The target is the DNA-binding protein BRD56_01630.

Target sequence: MDEDADLDELRERKRRQLEKKAQQEEAEQARQEQADMQKKAILRKVLDSDARERLERIRMARPDKADRIEKQLIQLAASGRIQQKITDEQLKEILAKSQSGSRDINIERR

Starting minibinder sequence: SSAERMRRFFKAADEDLPIAGFIADIMKRGNGNPEAVALLRAYLKTKLANHKAQAEAALKEEPDKDSKRARKLRIERSKIEELLRRLQ

Predicted complex (target, then binder):
């Protein structure tokens, strides 16, 4: 019985499998970073600097909310409805409408 | 786990595919902001390439090529490939 040769073959197969998985994860990470840079370029085109800073503060607290807002802004930009950059004041108005709808559920505290 | 990874994959793809379709429709009609559309096209091609790679990896790991999950992955991959073609 050549048990040592079988074990070495299994170890080599496992090593190759781990190397392939690591390469795939590295490629996925690189695409994620590229997509993040591309998204930042889009937002820089669509939002003024103060609005971008506000969105980043929102992302720190509520990343899911920031993602939803970004998708809405991206679609508006693509449609041609945004001709000038969205100002921080305009972003605050968008946020106020979104915040109001989410808070109306718990009103019994009055 | 493999099931949790698949739930995250389908959720992420389900969020991006309609946006990619929306951009592809604007490209076909030619009525959007051209600079914004070009940036979004590049972004969505990158996102969809990653989704395609994830679907292909998941299919290779699937022990039963005729499982319900394998069929869903092939359908999702086909949707992704068609949208990538439309974004070209």
């Amino acid at each position: 019985m050549d048990e040592d040769a079988d074990l070495d073959e299994l170890r080599e197969r496992k090593r190759r499998q781990l190397e392939k998985k690591a390469q795939q994860e590295e490629a996925e990470q690189a695409r994620q970073e590229q997509a993040d840079m591309q998204k930042k370029a889009i937002l820089r085109k669509v939002l003024d600097s103060d609005a971008r800073e506000r969105l980043e503060r929102i992302r720190m607290a509520r990343p899911d909310k920031a993602d939803r807002i970004e998708k809405q802004l991206i679609q508006l930009a693509a449609s041609g409805r945004i001709q000038q950059k969205i100002t921080d004041e305009q972003l605050k108005e968008i946020l106020a409408k979104s915040q109001s709808g989410s808070r109306d559920i718990n009103i019994e505290r009055r | 786990s493999s099931a949790e990874r698949m739930r995250r994959f389908f959720k992420a793809a389900d969020e991006d595919l309609p946006i990619a379709g929306f951009i592809a429709d604007i490209m076909k009609r030619g009525n959007g902001n051209p600079e914004a559309v070009a940036l979004l096209r590049a972004y969505l091609k990158t996102k969809l390439a990653n989704h395609k790679a994830q679907a292909e990896a998941a299919l290779k790991e699937e022990p039963d090529k005729d499982s319900k999950r394998a069929r869903k992955l092939r359908i999702e991959r086909s949707k992704i490939e068609e949208l990538l073609r439309r974004l070209q």

All structures and outcomes here were predicted by computer, and none has been tested in the lab.

The first candidate carried Y43E, in the binder's second helix, where the tyrosine lay against target residues A35, Q38, K39 and I42. The substitution was predicted to be neutral, so the starting design remained the reference. The glutamate found no lasting partner, and the binder shifted, losing its contacts with target K71 while gaining others at A77 and I42. That rearrangement may have offset the missing ring.

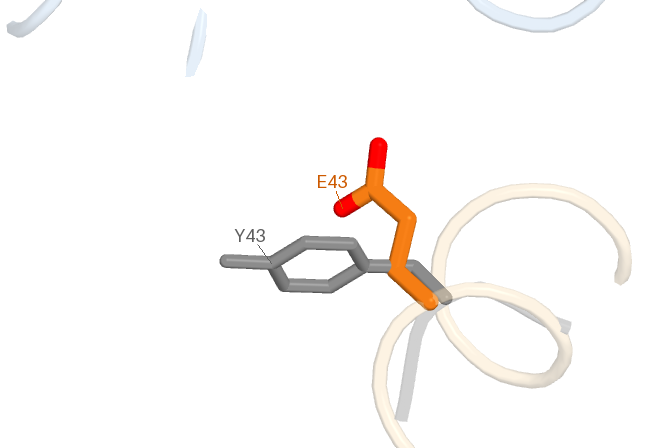
Y43E, with the old binder laid onto the new pose, the old side chain in gray and the new in orange; target residues, blue in other close-ups, are too distant to be drawn. The close-ups each come from a single predicted structure, whose polar contacts are dashed; the text follows the consensus of the predictions, so the two can differ.

Farther along that helix, A53M replaced an alanine that just grazed target R31. This candidate ranked lower and could not be placed reliably on the target. There may be too little room for methionine here, although the contacts do not establish that.

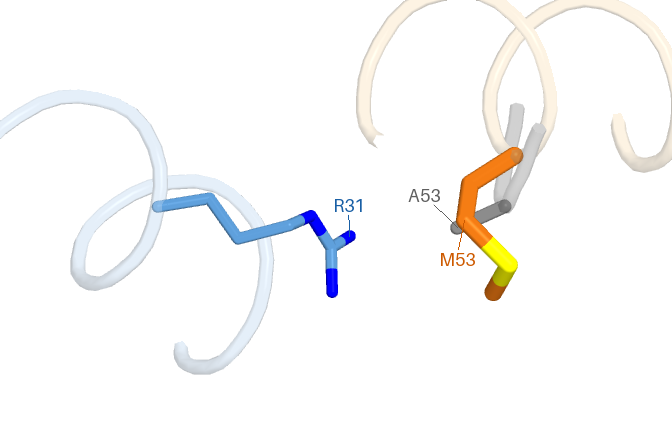
A53M beside target R31.

F22Y and I23K came together in the first helix, where the phenylalanine rested on target Q75 and the isoleucine brushed A78. Predicted binding was much weaker, and the binder's position became uncertain. Either the added hydroxyl or the new charge near a small nonpolar residue could have been responsible.

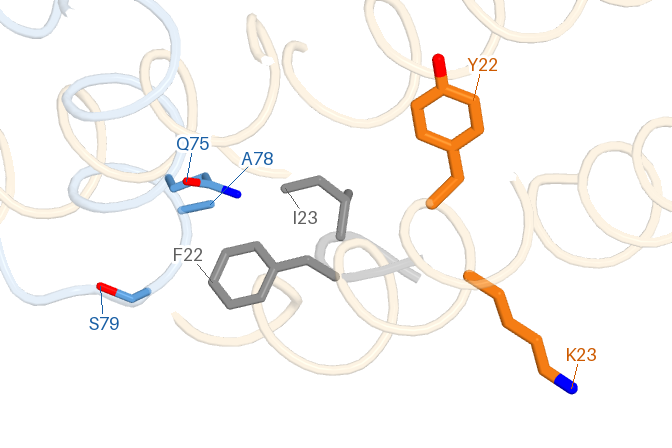
F22Y and I23K laid onto the earlier pose, with target Q75, A78 and S79.

E15W exchanged a first-helix glutamate, which formed a salt bridge with target K71, for tryptophan. The candidate was predicted to bind more weakly. No dependable arrangement emerged, but a bulky aromatic group is plausibly a poor replacement for the lysine's polar partner.

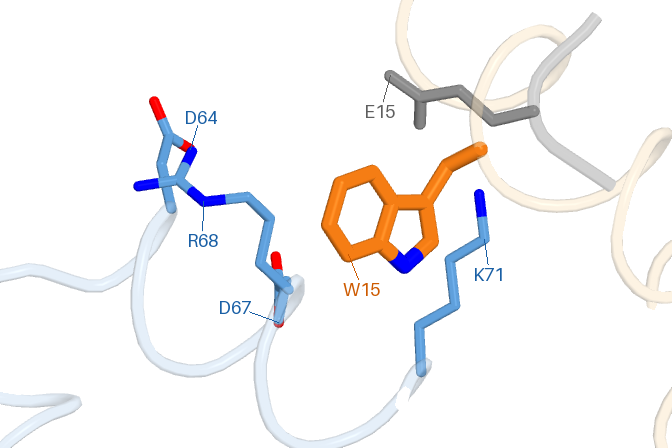
E15W with target D64, D67, R68 and K71.

The next candidate combined F22Y with Y43T, altering both the ring against target Q75 and the ring spanning target A35, Q38, K39 and I42. It ranked lower, with no clear binding geometry. Threonine cannot cover as much surface as tyrosine, but Y43E had been tolerated, so the lost ring cannot simply be blamed.

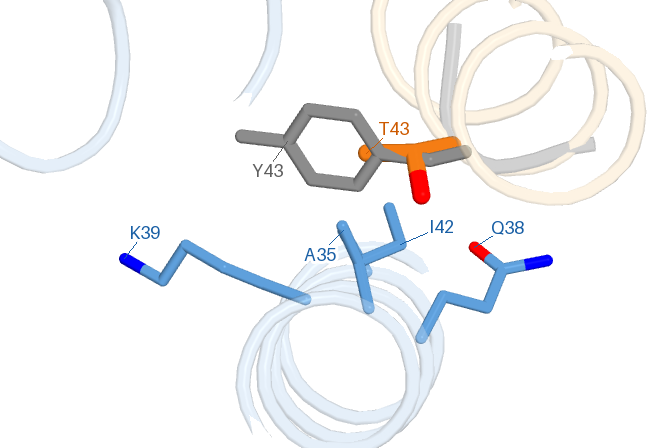
Y43T laid onto the earlier pose, with target A35, Q38, K39 and I42.

E35Q and Q54L changed widely separated parts of the second helix. Binder E35 had lain along target K45 and formed a salt bridge with it, while Q54 only skimmed target E28. Together they were predicted to be deleterious, and the complex was poorly defined. Losing the charge pair is a reasonable explanation, though neither substitution was tried alone.

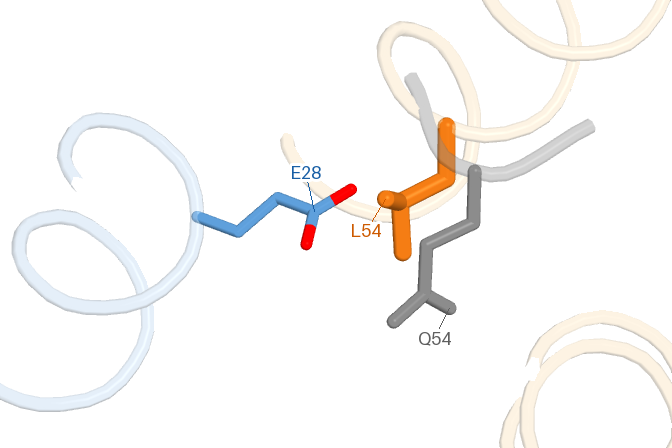
Q54L near target E28.

F22Q put a flexible amide in place of the binder phenylalanine that leaned on target Q75. Predicted binding was much stronger, and this candidate became the reference. The glutamine settled against target A78, while binder I19, I26 and L39 loosened their hold on target K71, A78 and I42, respectively. Those contacts do not readily explain the gain. Perhaps a slimmer, polar side chain suits the end of this target helix better than a rigid ring.

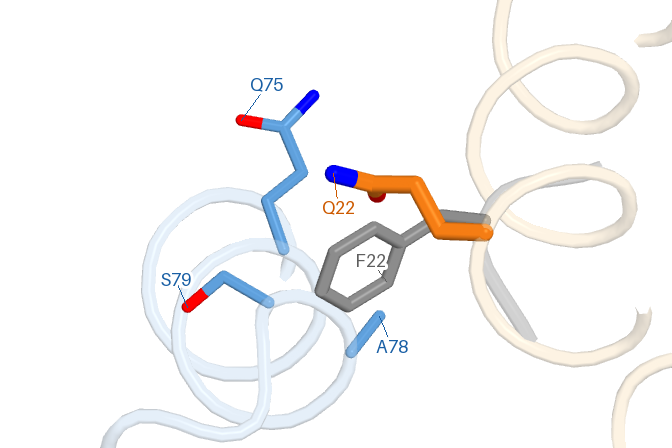
F22Q, with the old binder laid onto the new pose, beside target Q75, A78 and S79.

On that background, I23L and I26L converted two first-helix isoleucines to leucine. Binder I23 sat against target A78, and I26 lightly touched target A78, S79 and G80. The candidate was predicted to bind more tightly, so both substitutions joined F22Q in the reference. L23 made only glancing contact with target A78, but L26 nestled against G80. Moving the side-chain branch away from the backbone may have improved the fit where the target helix gives way to a loop, though the credit belongs to the pair.

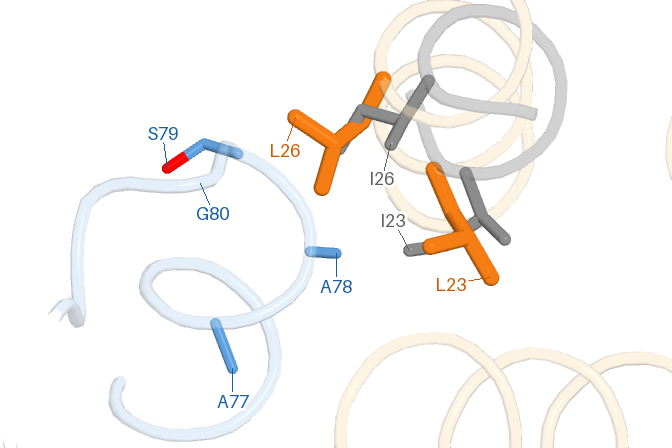
I23L and I26L with target A77, A78, S79 and G80.

L40F enlarged a second-helix leucine that contacted target I42 and A77. This candidate ranked far lower. The phenylalanine met target I74 and Q75 instead, and although the first helix gained some contacts, binder L26, L39 and Y43 lost theirs with target G80, A41 and I74, respectively. The ring was probably too large to fit without disturbing its neighbors.

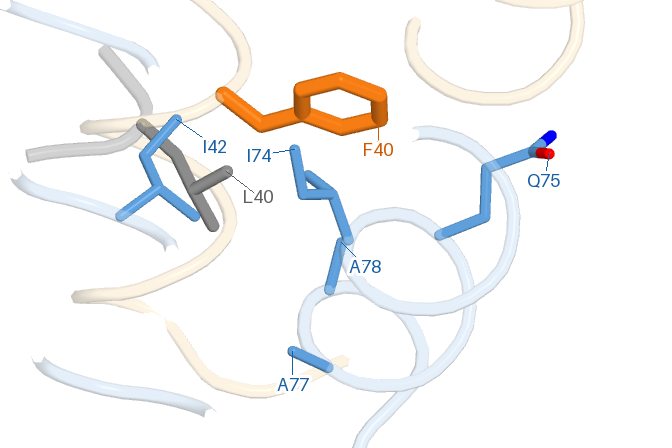
L40F among target I42, I74, Q75, A77 and A78.

E15Q removed the binder's charge from the salt bridge with target K71. It was predicted to be harmless, and the reference stayed as it was. The glutamine lay against the lysine and hydrogen-bonded to it, suggesting that a neutral polar partner is enough.

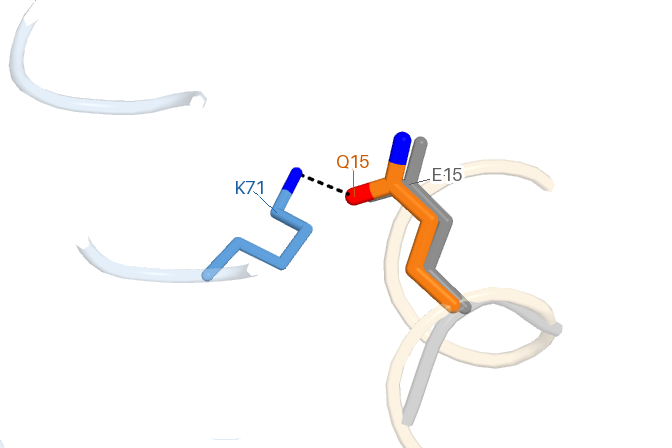
E15Q beside target K71.

N33E changed a binder loop residue at the fringe of target K45, while the accompanying Y43V shortened the tyrosine that now reached target I74 as well as A35, Q38, K39 and I42. Predicted binding was far weaker, with no trustworthy placement of the binder. The tyrosine may have mattered more in this reference than at the start, or the new loop charge may have been disruptive.

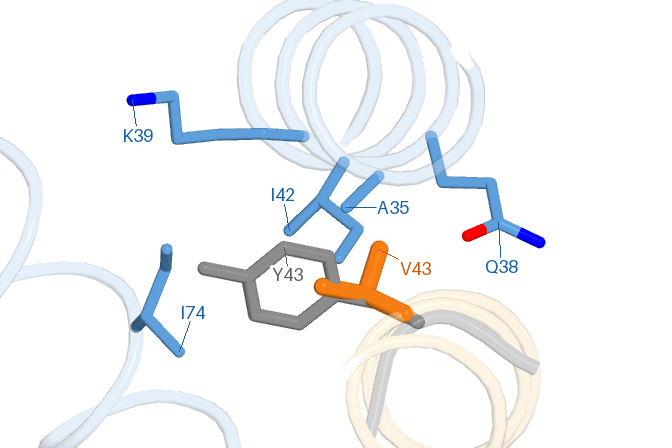
Y43V laid onto the earlier pose, with target A35, Q38, K39, I42 and I74.

Q22K and E61K introduced two lysines. In the reference, binder Q22 now rested on target S79, and E61, in the second helix, scarcely reached target K21. The ranking was essentially unchanged, and neither was kept. Binder K22 only brushed target Q75, A78 and S79, and K61 had no persistent contact. Close packing at these two positions therefore appeared dispensable.

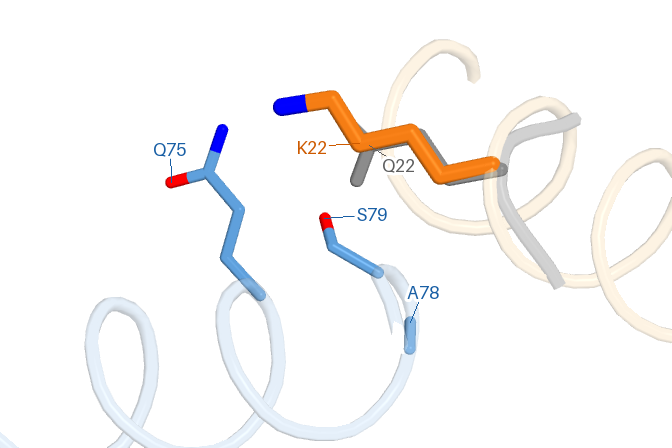
Q22K with target Q75, A78 and S79.

Another candidate paired L23Y with N50Y. The leucine grazed target A78, while the second-helix asparagine touched target E28 and R31 and hydrogen-bonded to the latter. The pair was predicted to be very harmful. Y23 stayed marginal, and Y50 contacted target E28, R31 and Q32 without the hydrogen bond. Binder Y43 also lost touch with target I74, so the added bulk at either site may have strained the fit.

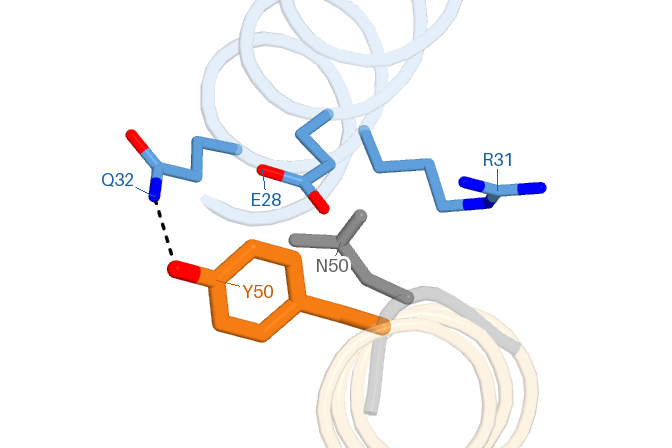
N50Y with target E28, R31 and Q32.

N50Q lengthened that same asparagine, the partner of target E28 and R31, by one carbon. Predicted binding stayed about the same, as did the reference. The glutamine hydrogen-bonded to target Q32 instead. Binder D16 gained a salt bridge with target K71, which I19 also touched, but binder K47 left target A35 and binder K60 approached the like-charged target K20. These gains and losses may have canceled out.

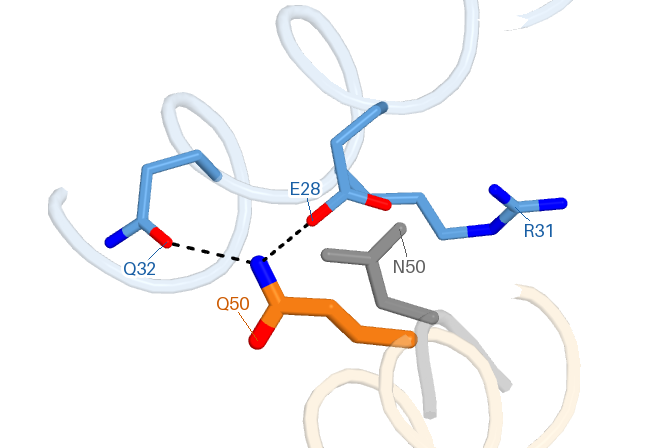
N50Q with target E28, R31 and Q32.

Q22E and L23F altered adjacent binder residues, one resting on target S79 and the other just reaching A78. This candidate was predicted to bind more weakly. E22 kept the contact with S79 and F23 pressed more fully against A78, so the contacts offer no clear explanation. A negative charge near the end of the target helix, or the larger ring, might have carried a cost.

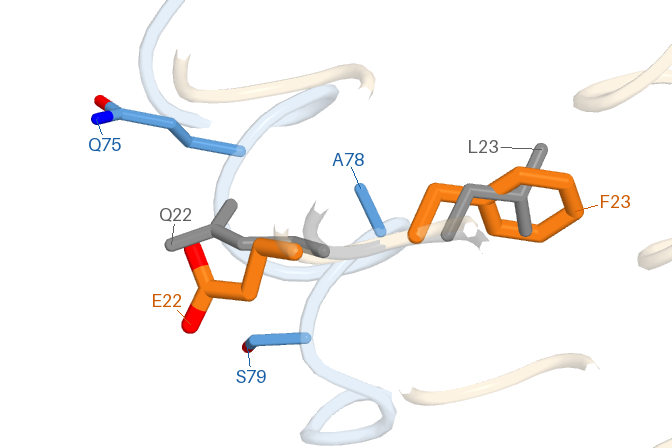
Q22E and L23F with target Q75, A78 and S79.

E15N replaced the glutamate paired with target K71 with a shorter, uncharged residue. The substitution was predicted to be neutral and was not carried forward. Like glutamine, asparagine touched the lysine and formed a hydrogen bond with it, again suggesting that polarity mattered more than charge.

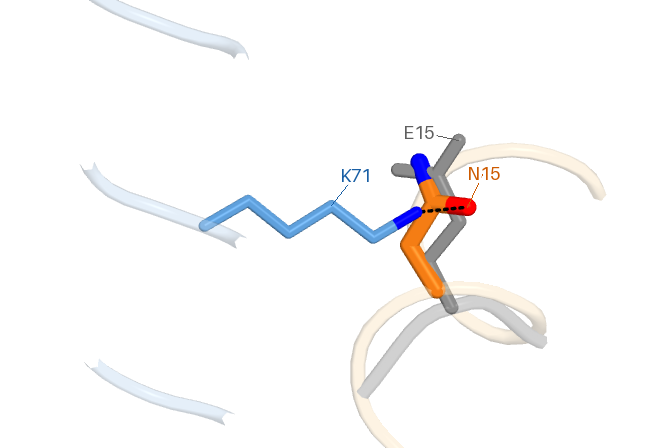
E15N beside target K71.

L23F was then combined with E35F, changing the leucine at the edge of target A78 and the glutamate bridged to target K45. The candidate ranked much lower, and its binding position was unresolved. Phenylalanine cannot form the salt bridge, which may explain the drop, but every candidate with an aromatic residue at binder position 23 had also fared poorly.

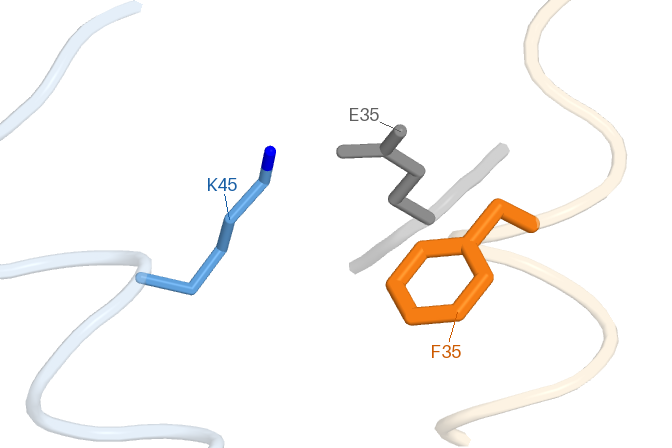
E35F laid onto the earlier pose, with target K45.

L40A trimmed the leucine between target I42 and A77 to a methyl group. It was predicted to be strongly deleterious. The alanine touched target A78 as the binder shifted, pulling L26 off target G80 and both N50 and Q54 off target E28. Taken with L40F, this suggests that the site needs a nonpolar side chain of intermediate size.

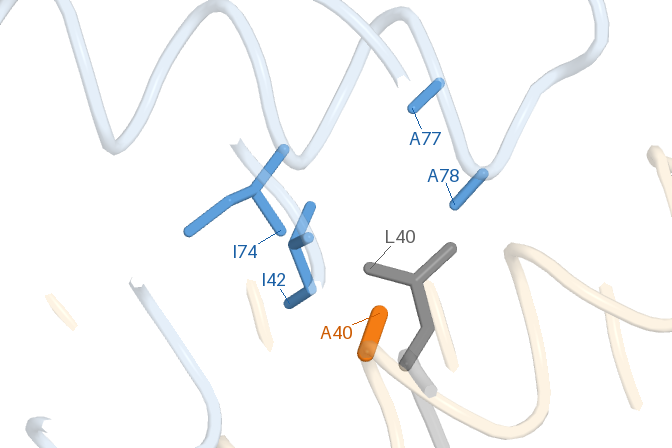
L40A among target I42, I74, A77 and A78.

N50T placed threonine where asparagine had contacted target E28 and hydrogen-bonded to R31. The candidate ranked about level with the reference and did not replace it. Threonine preserved a hydrogen bond to R31, although binder K47 lost contact with target A35. Modest polar side chains seemed largely interchangeable here.

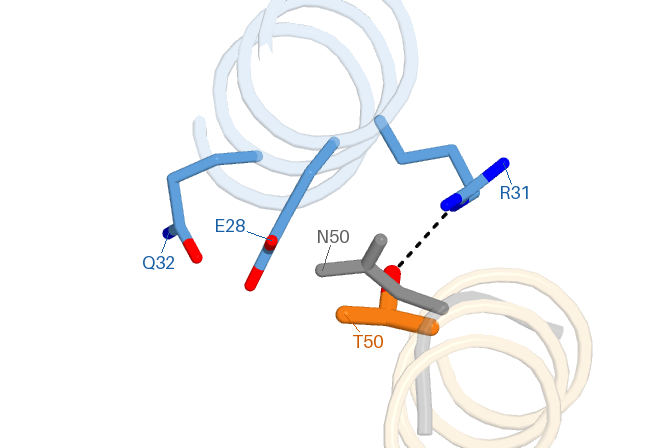
N50T with target E28, R31 and Q32.

The best design overall carried F22Q, I23L and I26L. It ranked far higher than the start, and its interface was predicted with confidence.

Final sequence: SSAERMRRFFKAADEDLPIAGQLADLMKRGNGNPEAVALLRAYLKTKLANHKAQAEAALKEEPDKDSKRARKLRIERSKIEELLRRLQ

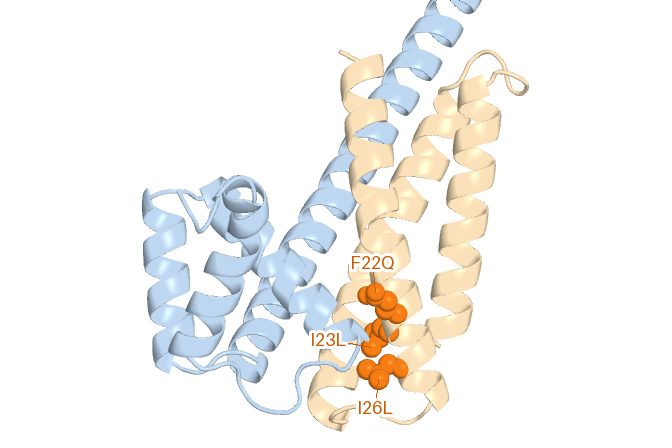
The final complex, with the target in pale blue, the binder in pale orange and the side chains changed by F22Q, I23L and I26L as orange spheres.

On the binder's first helix, the predictions favor a polar partner for target K71 at position 15, where glutamate, glutamine and asparagine all served and tryptophan did not. Near target A78, S79 and G80, they favor glutamine over phenylalanine at binder position 22, along with leucines at 23 and 26. Candidates with lysine or an aromatic ring at 23 ranked lower, though each also carried another substitution.

On the second helix, the clearest preference is for leucine at position 40, against target I42 and A77, since both phenylalanine and alanine sharply weakened predicted binding. Position 50 suits a modest polar residue able to hydrogen-bond with target R31 or Q32. Binder L39 and T46 also line the interface but were never varied. Keeping binder E35 opposite target K45, and Y43 across the target helix from A35 to I42, looks prudent, although that evidence comes from paired substitutions and the starting design tolerated Y43E. Above all, the predictions favor side chains sized to their sites and argue against adding aromatic bulk to this interface.